# Mutating a Minibinder Against a DUF2285 Domain-Containing Protein

The binder covered a mostly helical, leucine-rich surface of a DUF2285 domain-containing protein from Alphaproteobacteria, a greasy patch bordered by charged side chains. All structures and binding effects described here were computed, not measured.

Target sequence: MDPGTLIIASAPPRFAADGTFDPTAFGKVVADRSDEGDRQVVIGDARGEIHVWMNERAPSRPAIILPLDASLEIRLEVASRFVRRLQGGAAGPLPRALQLTAQRRTRLILLLHALDFRLGGAGPRDIAASLIDAEDAELPALEWKSSATRRKANRLIHDSIALMNGGYKRLLRGG

Starting binder sequence: MLEEIKKAEEKLLRKGGEDSYAYLAFAFFKKAFKVAKKKDPESAKKAKKEAKKFIEEIEKKLR

Modelled complex:
């Protein structure tokens, strides 16, 4: 389950939790879709939409479920935004990790290009020329060896190879 | 296996487009598969097994 999506389900029968989950009480409902028992709700917010998934249309004793996975800290932050709305306050900003999603996408595309160059035999200077800074790629050898641009090119190579060597699996899972 | 990979790619493009995280993960996977297939017979065999697992995971996410 995407870490930006809040999970709500019925609490176990032993809990004395009251009430039902009413999305309209939390703000403007932007989307509300039910499919074979599941329900997905999107609630509008000025600082990022609140995405809710439920394993049934109307959980009785609604509880937040926090899977003990690699994204737990992000899920806690998402849950905290929801709790602030539940208490009548502003949700606040999205978790920093989710705010950086567009920046991460841009870097992944850059890494994909760097990997293509590297698999074709390119070295760090060639990668820097094409993807980072053509002027720095023309530096004399001593200046090049100590340059920040050379270090950036080497990091692109290292990170792109790590993604090819198994990192793509974690990327698919959200991490 | 190449046909299964192509079919999975087409489904990803329909549902997520070129810039989705799932498609980007798939793009790195394709490069891993190509490299392993060319390396040696044991790497190619392992790559086919990993490809099947990865494609199954993608299909689960797209349902």
């Amino acid at each position: 389950m995407d870490p930006g999506t809040l999970i709500i389900a019925s609490a176990p029968p032993r809990f004395a939790a009251d009430g039902t989950f009413d999305p309209t009480a939390f703000g403007k409902v932007v989307a509300d879709r039910s499919d074979e028992g599941d329900r997905q709700v999107v609630i509008g917010d000025a600082r990022g939409e609140i995405h809710v998934w439920m394993n049934e249309r109307a959980p009785s004793r609604p509880a937040i479920i926090l899977p003990l996975d690699a994204s737990l800290e992000i899920r806690l932050e998402v849950a905290s935004r929801f709790v602030r709305r539940l208490q009548g306050g502003a949700a606040g900003p999205l978790p920093r990790a989710l705010q950086l999603t567009a920046q991460r996408r841009t870097r992944l595309i850059l890494l994909l290009h760097a990997l293509d160059f590297r698999l074709g035999g390119a070295g760090p200077r060639d990668i820097a020329a094409s993807l980072i800074d053509a002027e720095d790629a023309e530096l004399p050898a001593l200046e090049w060896k100590s340059s920040a641009t050379r270090r950036k090119a080497n990091r692109l190579i290292h990170d792109s190879i790590a993604l090819m060597n198994g990192g793509y699996k974690r990327l698919l899972r959200g991490g | 296996m190449l046909e299964e990979i192509k079919k999975a790619e087409e489904k990803l493009l329909r549902k997520g487009g070129e810039d989705s995280y799932a498609y980007l993960a798939f793009a790195f996977f394709k490069k891993a598969f190509k490299v392993a297939k060319k390396k040696d017979p044991e790497s190619a065999k392992k790559a086919k097994k990993e490809a099947k697992k990865f494609i199954e995971e993608i299909e689960k996410k797209l349902r």

The 63-residue binder laid its second helix across the target's L108, L111, L112, L115, L163 and M164, while its third helix met Y168, K169, L172 and R173. Residues numbered above 63 always belong to the target, and all mutations were in the binder. Each candidate was built on, and compared with, the incumbent, the best design up to that point.

## 1. Positions 21 and 61

Mutating Y to A at position 21 and K to E at position 61 was predicted to diminish binding. The tyrosine had hydrogen-bonded to the T101 backbone and rested against T101, R104, L108 and L171, whereas alanine only grazed L100 and L171. E61 still touched L172 but lacked lysine's hydrogen bond to its backbone. Either loss could have mattered, and the starting design remained the incumbent.

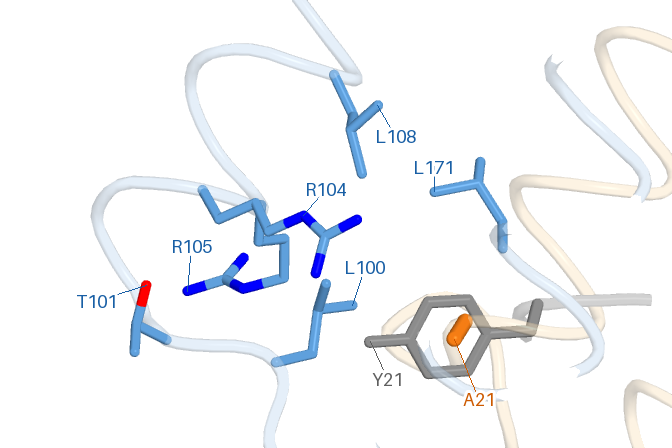
Y to A at position 21 near target T101, R104, L108 and L171, with the old side chain gray, the new one orange and target residues blue. These views use one predicted model apiece and draw its polar contacts as dashes; the text follows the consensus of the predictions, so the two can differ.

## 2. Positions 21, 25 and 29

Y to V at position 21, A to W at position 25 and F to W at position 29 were together predicted to diminish binding sharply. Valine reached only L100 and L171. W25 traded alanine's contacts with L171 and L172 for packing and a backbone hydrogen bond at Y168, which W29 also touched. Two bulky indoles may have crowded that tyrosine.

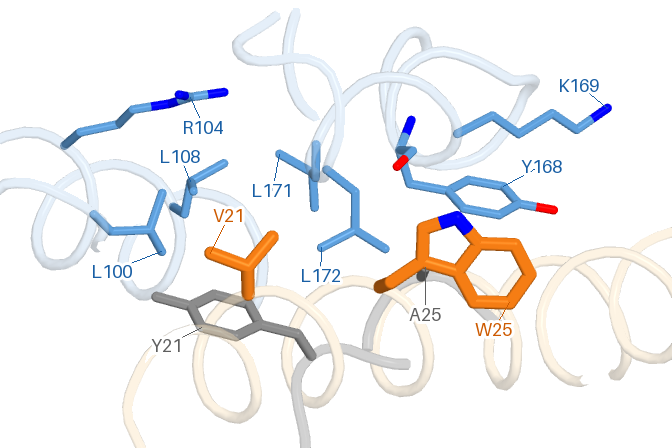
Y to V at position 21 and A to W at position 25, with target L100, Y168, L171 and L172.

## 3. Positions 19 and 28

With D to A at position 19 and F to I at position 28, binding was predicted to diminish greatly. The binder's loop residue 19 lost its backbone hydrogen bond to R105, although neighbouring S20 formed a bond to that arginine. F28 had nestled among L111, L112, L115 and L163. The shorter, branched isoleucine kept only L163 and met M164 and Y168, probably leaving the leucine cluster underfilled.

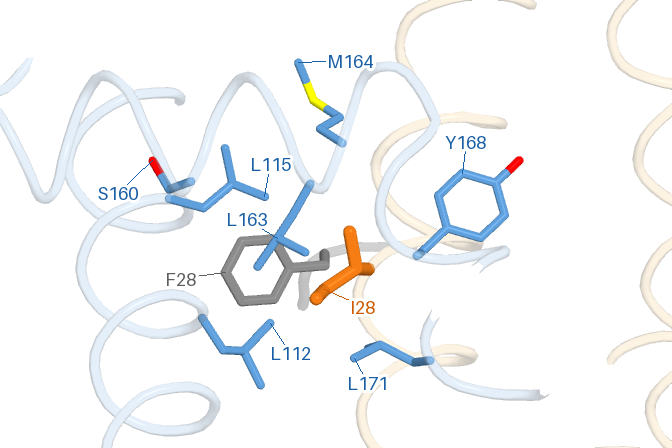
F to I at position 28, among target L112, L115, L163, M164 and Y168.

## 4. Positions 21, 28 and 61

This candidate combined Y to E at position 21, F to L at position 28 and K to I at position 61, and was predicted to diminish binding. E21 formed a salt bridge with R104 but gave up tyrosine's other partners. L28 held L112 and L163 and gained Y168, yet missed L111 and L115. I61 touched L172 but could offer no side-chain hydrogen bond.

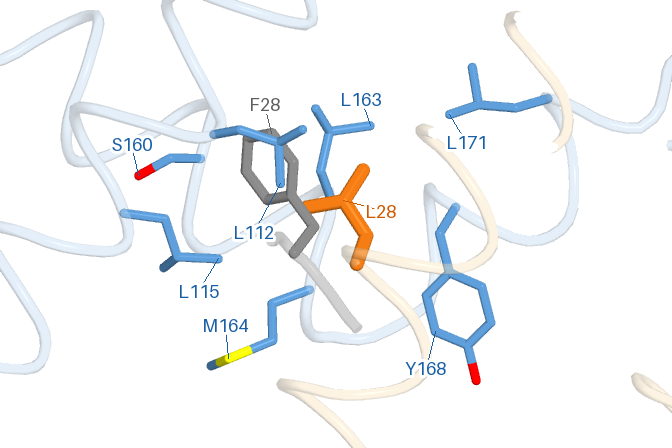
F to L at position 28, among target L112, L115, L163 and Y168.

## 5. Positions 54 and 57

F to W at position 54 and E to G at position 57 were predicted to diminish binding severely. Tryptophan kept phenylalanine's contacts with Y168 and L172 and added K169. Glycine gave up both the packing against L172 and R173 and the salt bridge to R173. Its flexibility may also have loosened the third helix.

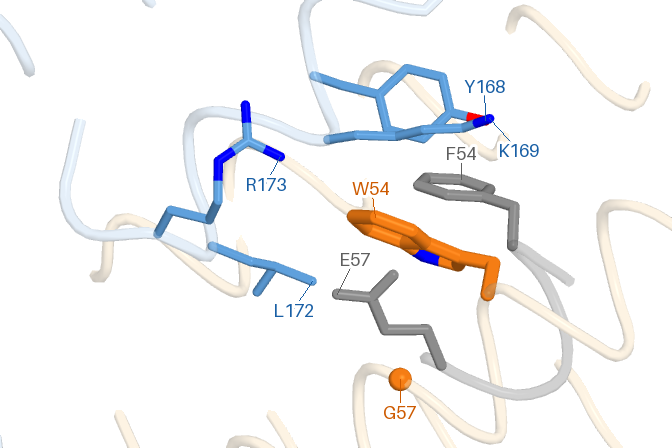
F to W at position 54 and E to G at position 57, facing target Y168, K169, L172 and R173.

## 6. Positions 21, 31 and 54

Binding was predicted to diminish with Y to E at position 21, K to F at position 31 and F to W at position 54. E21 held only a salt bridge to R104, and W54 stayed against Y168 and L172. Lysine at position 31 had done two jobs, laying its carbon chain along L112, L115, L119 and M164 while pairing its charge with D116. Phenylalanine reproduced only the packing.

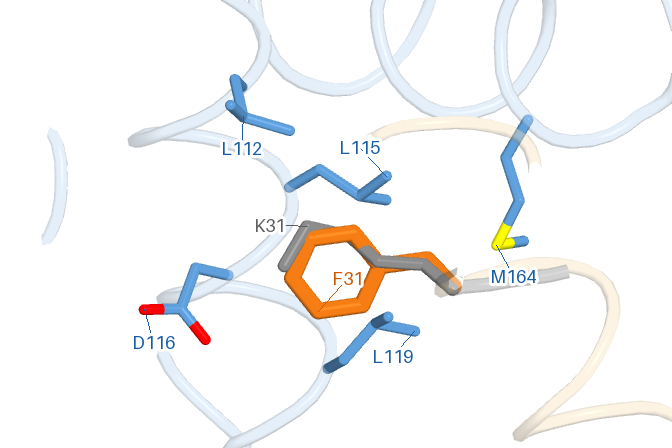
K to F at position 31 beside target L115, D116 and L119, with the old binder laid onto the new pose.

## 7. Positions 22, 27 and 61

The mutations A to K at position 22, A to I at position 27 and K to V at position 61 were predicted to diminish binding. K22 leaned more firmly on L172, and I27 met L112 just as alanine had. V61 lost the hydrogen bond to the L172 backbone, and the binder's Y21 lost its bond to T101. Branched isoleucine and valine also suit helices less well than the residues they replaced.

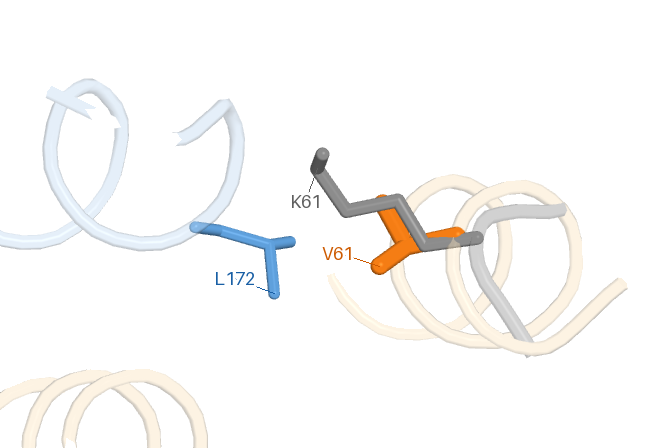
K to V at position 61 beside target L172, with the old binder laid onto the new pose.

## 8. Positions 24 and 31

Changing L to F at position 24 and K to E at position 31 was predicted to diminish binding. F24 extended leucine's contacts with L108 and I109 to L100, R105 and L112. E31, however, lost L112 and placed a negative charge next to D116. Repulsion in place of a salt bridge plausibly outweighed the extra packing.

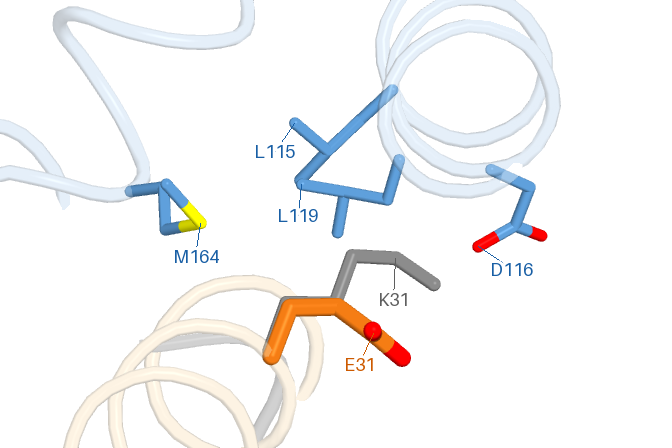
K to E at position 31 near target L115, D116, L119 and M164, with the old binder laid onto the new pose.

## 9. Positions 31 and 57

K to R at position 31 and E to Q at position 57 were predicted to leave binding essentially unchanged, so the incumbent stayed. Arginine, also long and positive, preserved lysine's packing and its bridge to D116. Q57 lost the R173 bridge and only brushed L172. That bridge may have been dispensable, unless arginine offset its loss.

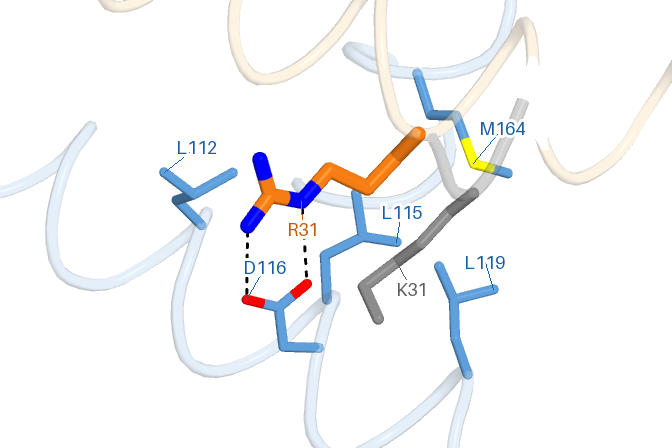
K to R at position 31, with target L112, L115, D116, L119 and M164.

## 10. Positions 27, 28 and 31

A candidate carrying A to L at position 27, F to W at position 28 and K to N at position 31 was predicted to diminish binding markedly. L27 still touched L112, and W28 added S160, M164 and Y168 to phenylalanine's partners. Short, neutral N31 retained only L115 and lost the D116 bridge. The wider reach of tryptophan did not rescue the combination.

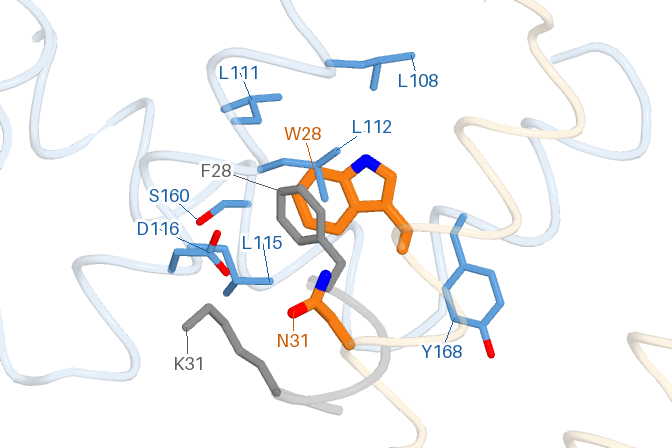
F to W at position 28 and K to N at position 31, with target L111, L112, L115, D116 and S160.

## 11. Positions 28 and 35

F to W at position 28, paired with V to M at position 35, was predicted to diminish binding substantially. W28 again spread to S160, M164 and Y168, and M35 added M164 to valine's contact with L119. At the other end of the helix, the binder's D19 and Y21 lost their hydrogen bonds to R105 and T101. Both candidates with W28 fared badly, suggesting that the indole was too large to sit comfortably.

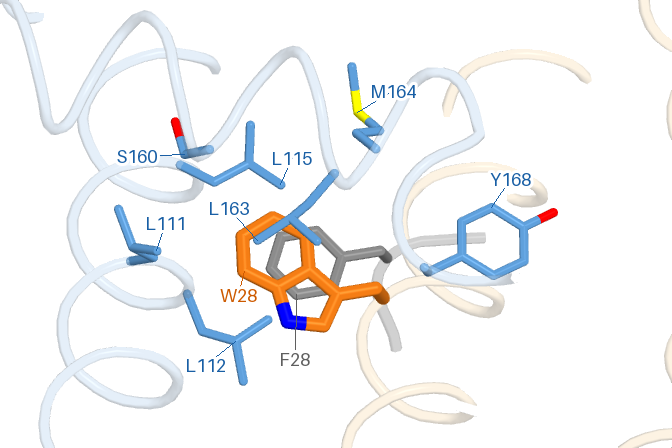
F to W at position 28, among target L111, L112, L115, S160, L163, M164 and Y168.

## 12. Positions 58 and 60

Mutating I to V at position 58 and K to E at position 60 was predicted to boost binding, and this candidate became the incumbent. Valine touched L172 as isoleucine had, and neither residue at position 60 made lasting contact with the target. The binder's F54 gained K169, while Y21 lost L171 and K31 lost M164. These small shifts did not explain the improvement.

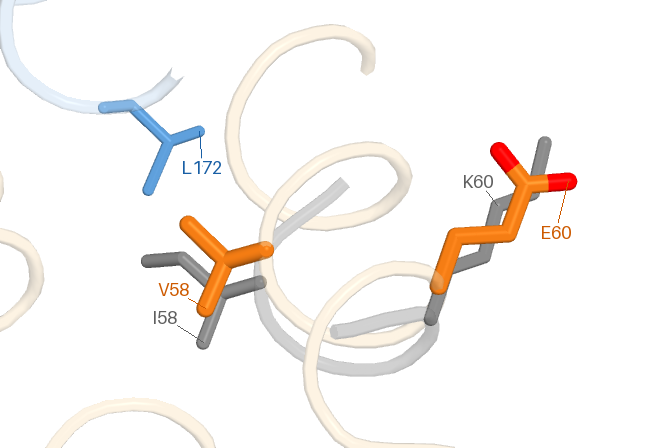
I to V at position 58 and K to E at position 60, with target L172.

## 13. Positions 29, 32 and 54

F to L at position 29, A to Y at position 32 and F to Y at position 54 were predicted to diminish binding steeply. L29 still met Y168 and Y32 still met M164, while Y54 kept Y168 and L172 but lost K169. Such similar contacts offered little explanation, though tyrosine may have been too bulky for alanine's place.

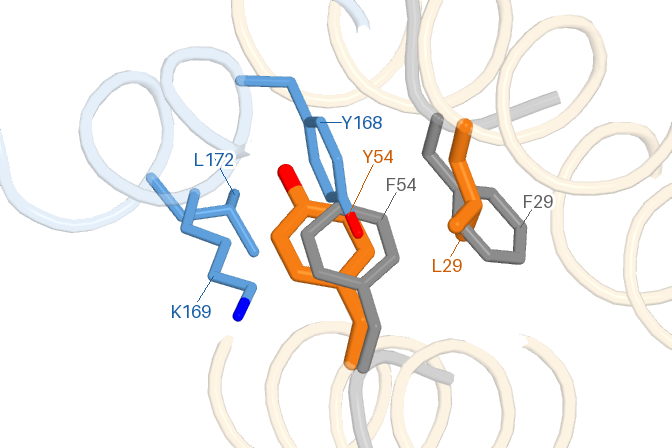
F to Y at position 54 and F to L at position 29 near target Y168, K169 and L172, with the old binder laid onto the new pose.

## 14. Positions 24 and 25

With L to E at position 24 and A to R at position 25, binding was predicted to diminish drastically, and the binder could not be placed reliably on the target. L24 had rested on L108 and I109, and A25 on L171 and L172. Burying charges against these hydrocarbon side chains would probably be costly.

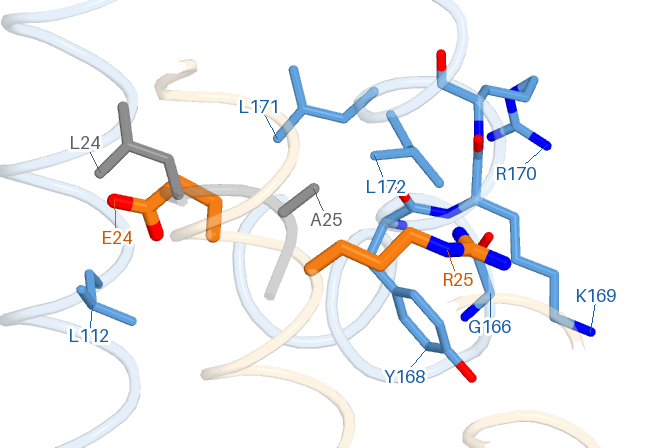
L to E at position 24 and A to R at position 25 near target L112, L171 and L172, with the variant laid onto the earlier design's pose.

## 15. Positions 29, 32 and 54

The combination of F to H at position 29, A to G at position 32 and F to Y at position 54 was predicted to diminish binding greatly. No trustworthy arrangement of the complex emerged. Both phenylalanines had lain against Y168, and A32 against M164. More polar rings may have spoiled the hydrophobic cover over Y168.

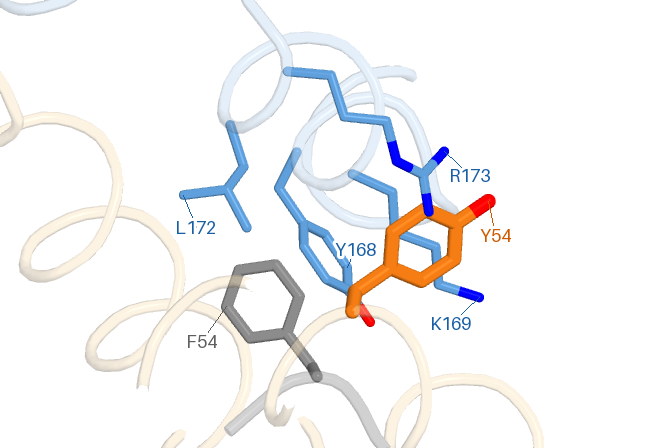
F to Y at position 54 near target Y168, K169 and L172, with the variant laid onto the earlier design's pose.

## 16. Positions 21, 27 and 31

Y to R at position 21, A to S at position 27 and K to R at position 31 were predicted to boost binding, and all were carried into a new incumbent. R21 left tyrosine's site by T101, R104, R105 and L108, lay against L171, and hydrogen-bonded to the backbones of L171 and L172. Arginine's long reach and hydrogen-bond donors suit exposed backbone carbonyls, which may explain the gain, although no mutation was tested alone. S27 kept L112, R31 kept the D116 bridge and regained M164, and the binder's K61 lost its bond to L172.

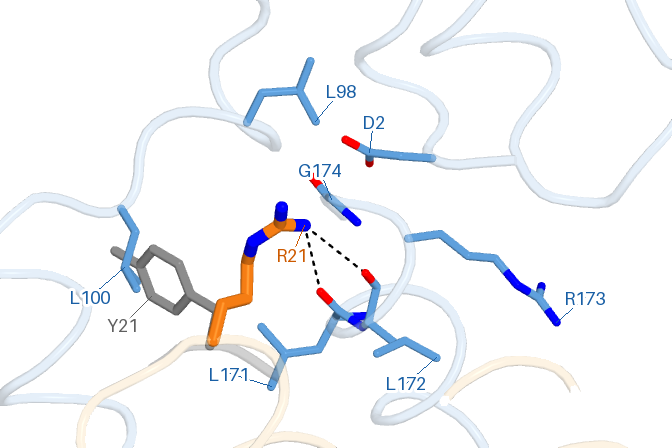
Y to R at position 21 near target L100, L171 and L172, with the old binder laid onto the new pose.

## 17. Positions 28 and 50

Binding was predicted to diminish sharply with F to H at position 28 and E to M at position 50. The smaller, polar H28 kept L111, L112 and L163 but lost L115, and was probably a poor match for its leucine surroundings. M50 merely skimmed Y168 and K169, where glutamate had formed a salt bridge with K169.

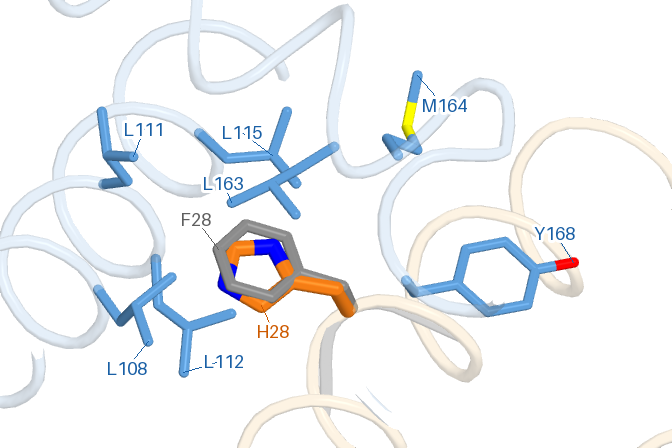
F to H at position 28, among target L111, L112, L115 and L163.

## 18. Positions 22 and 32

A to G at position 22 and A to P at position 32 were predicted to diminish binding severely, leaving the binder's placement uncertain. A22 had only brushed L172, and A32 had rested on M164. Proline cannot donate a backbone hydrogen bond, so it probably disrupted the second helix, which glycine may have loosened further.

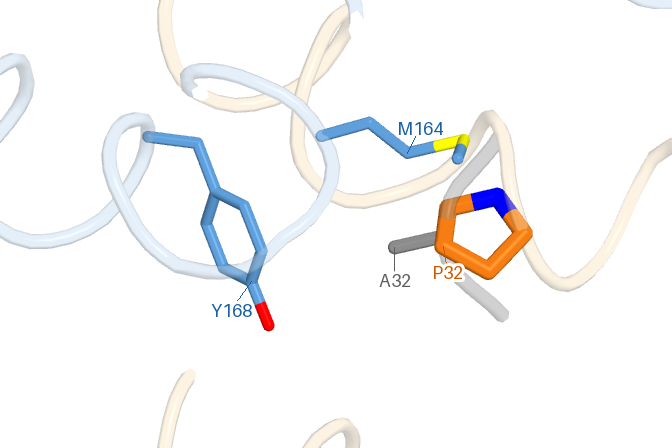
A to P at position 32 near target M164 and Y168, with the variant laid onto the earlier design's pose.

## 19. Positions 25 and 32

Changing A to S at position 25 and A to G at position 32 was predicted to have no appreciable effect on binding, and the incumbent was retained. S25 kept L171 and L172 and added a hydrogen bond to the Y168 backbone, while G32 almost lost touch with M164. Both positions seemed to tolerate small substitutes, though a gain and a loss could have cancelled.

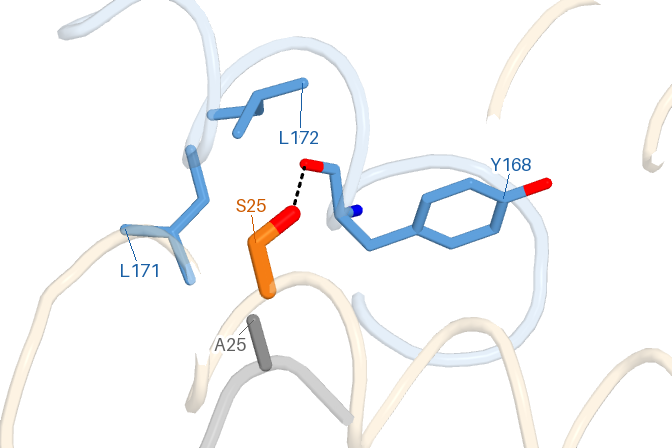
A to S at position 25, with target Y168, L171 and L172.

## The best design and what the target favored

Candidate 16 was the best design overall, with a confidently modelled interface and better predicted binding than the start. It carried V58 and E60 from candidate 12, together with R21, S27 and R31.

Final binder sequence: MLEEIKKAEEKLLRKGGEDSRAYLAFSFFKRAFKVAKKKDPESAKKAKKEAKKFIEEVEEKLR

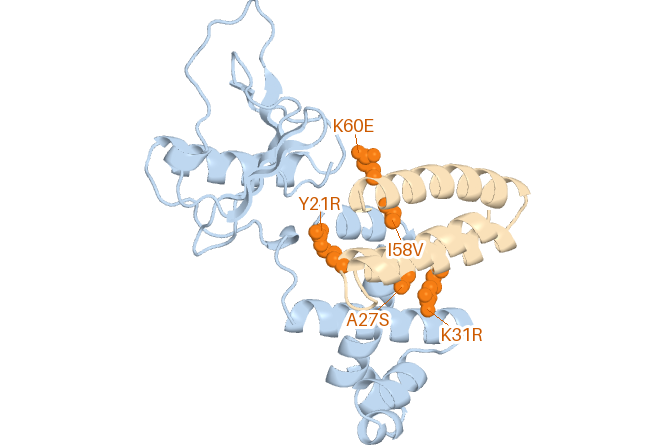
The final complex, with the target pale blue, the binder pale orange and side chains that differ from the start as orange spheres.

Because mutations always came in groups, preferences at single positions remained inferences. The predictions favored a hydrophobic centre on the binder: phenylalanine at position 28 among L111, L112, L115 and L163, leucine at position 24 on L108, and phenylalanines at positions 29 and 54 against Y168. Small residues suited positions 25, 27 and 32.

At the edges, the predictions favored a long, positive side chain at position 31, lying along the leucines and pairing with D116, and arginine at position 21, reaching the L171 and L172 backbone. The best design also kept E50 opposite K169 and E57 opposite R173, although the latter bridge appeared less important.

The predictions argued against smaller, larger or more polar replacements for F28, charges at positions 24 and 25, an acid facing D116, and proline within the second helix. Added bulk was no sure remedy, since several candidates touched more of the target and were still predicted to bind less well.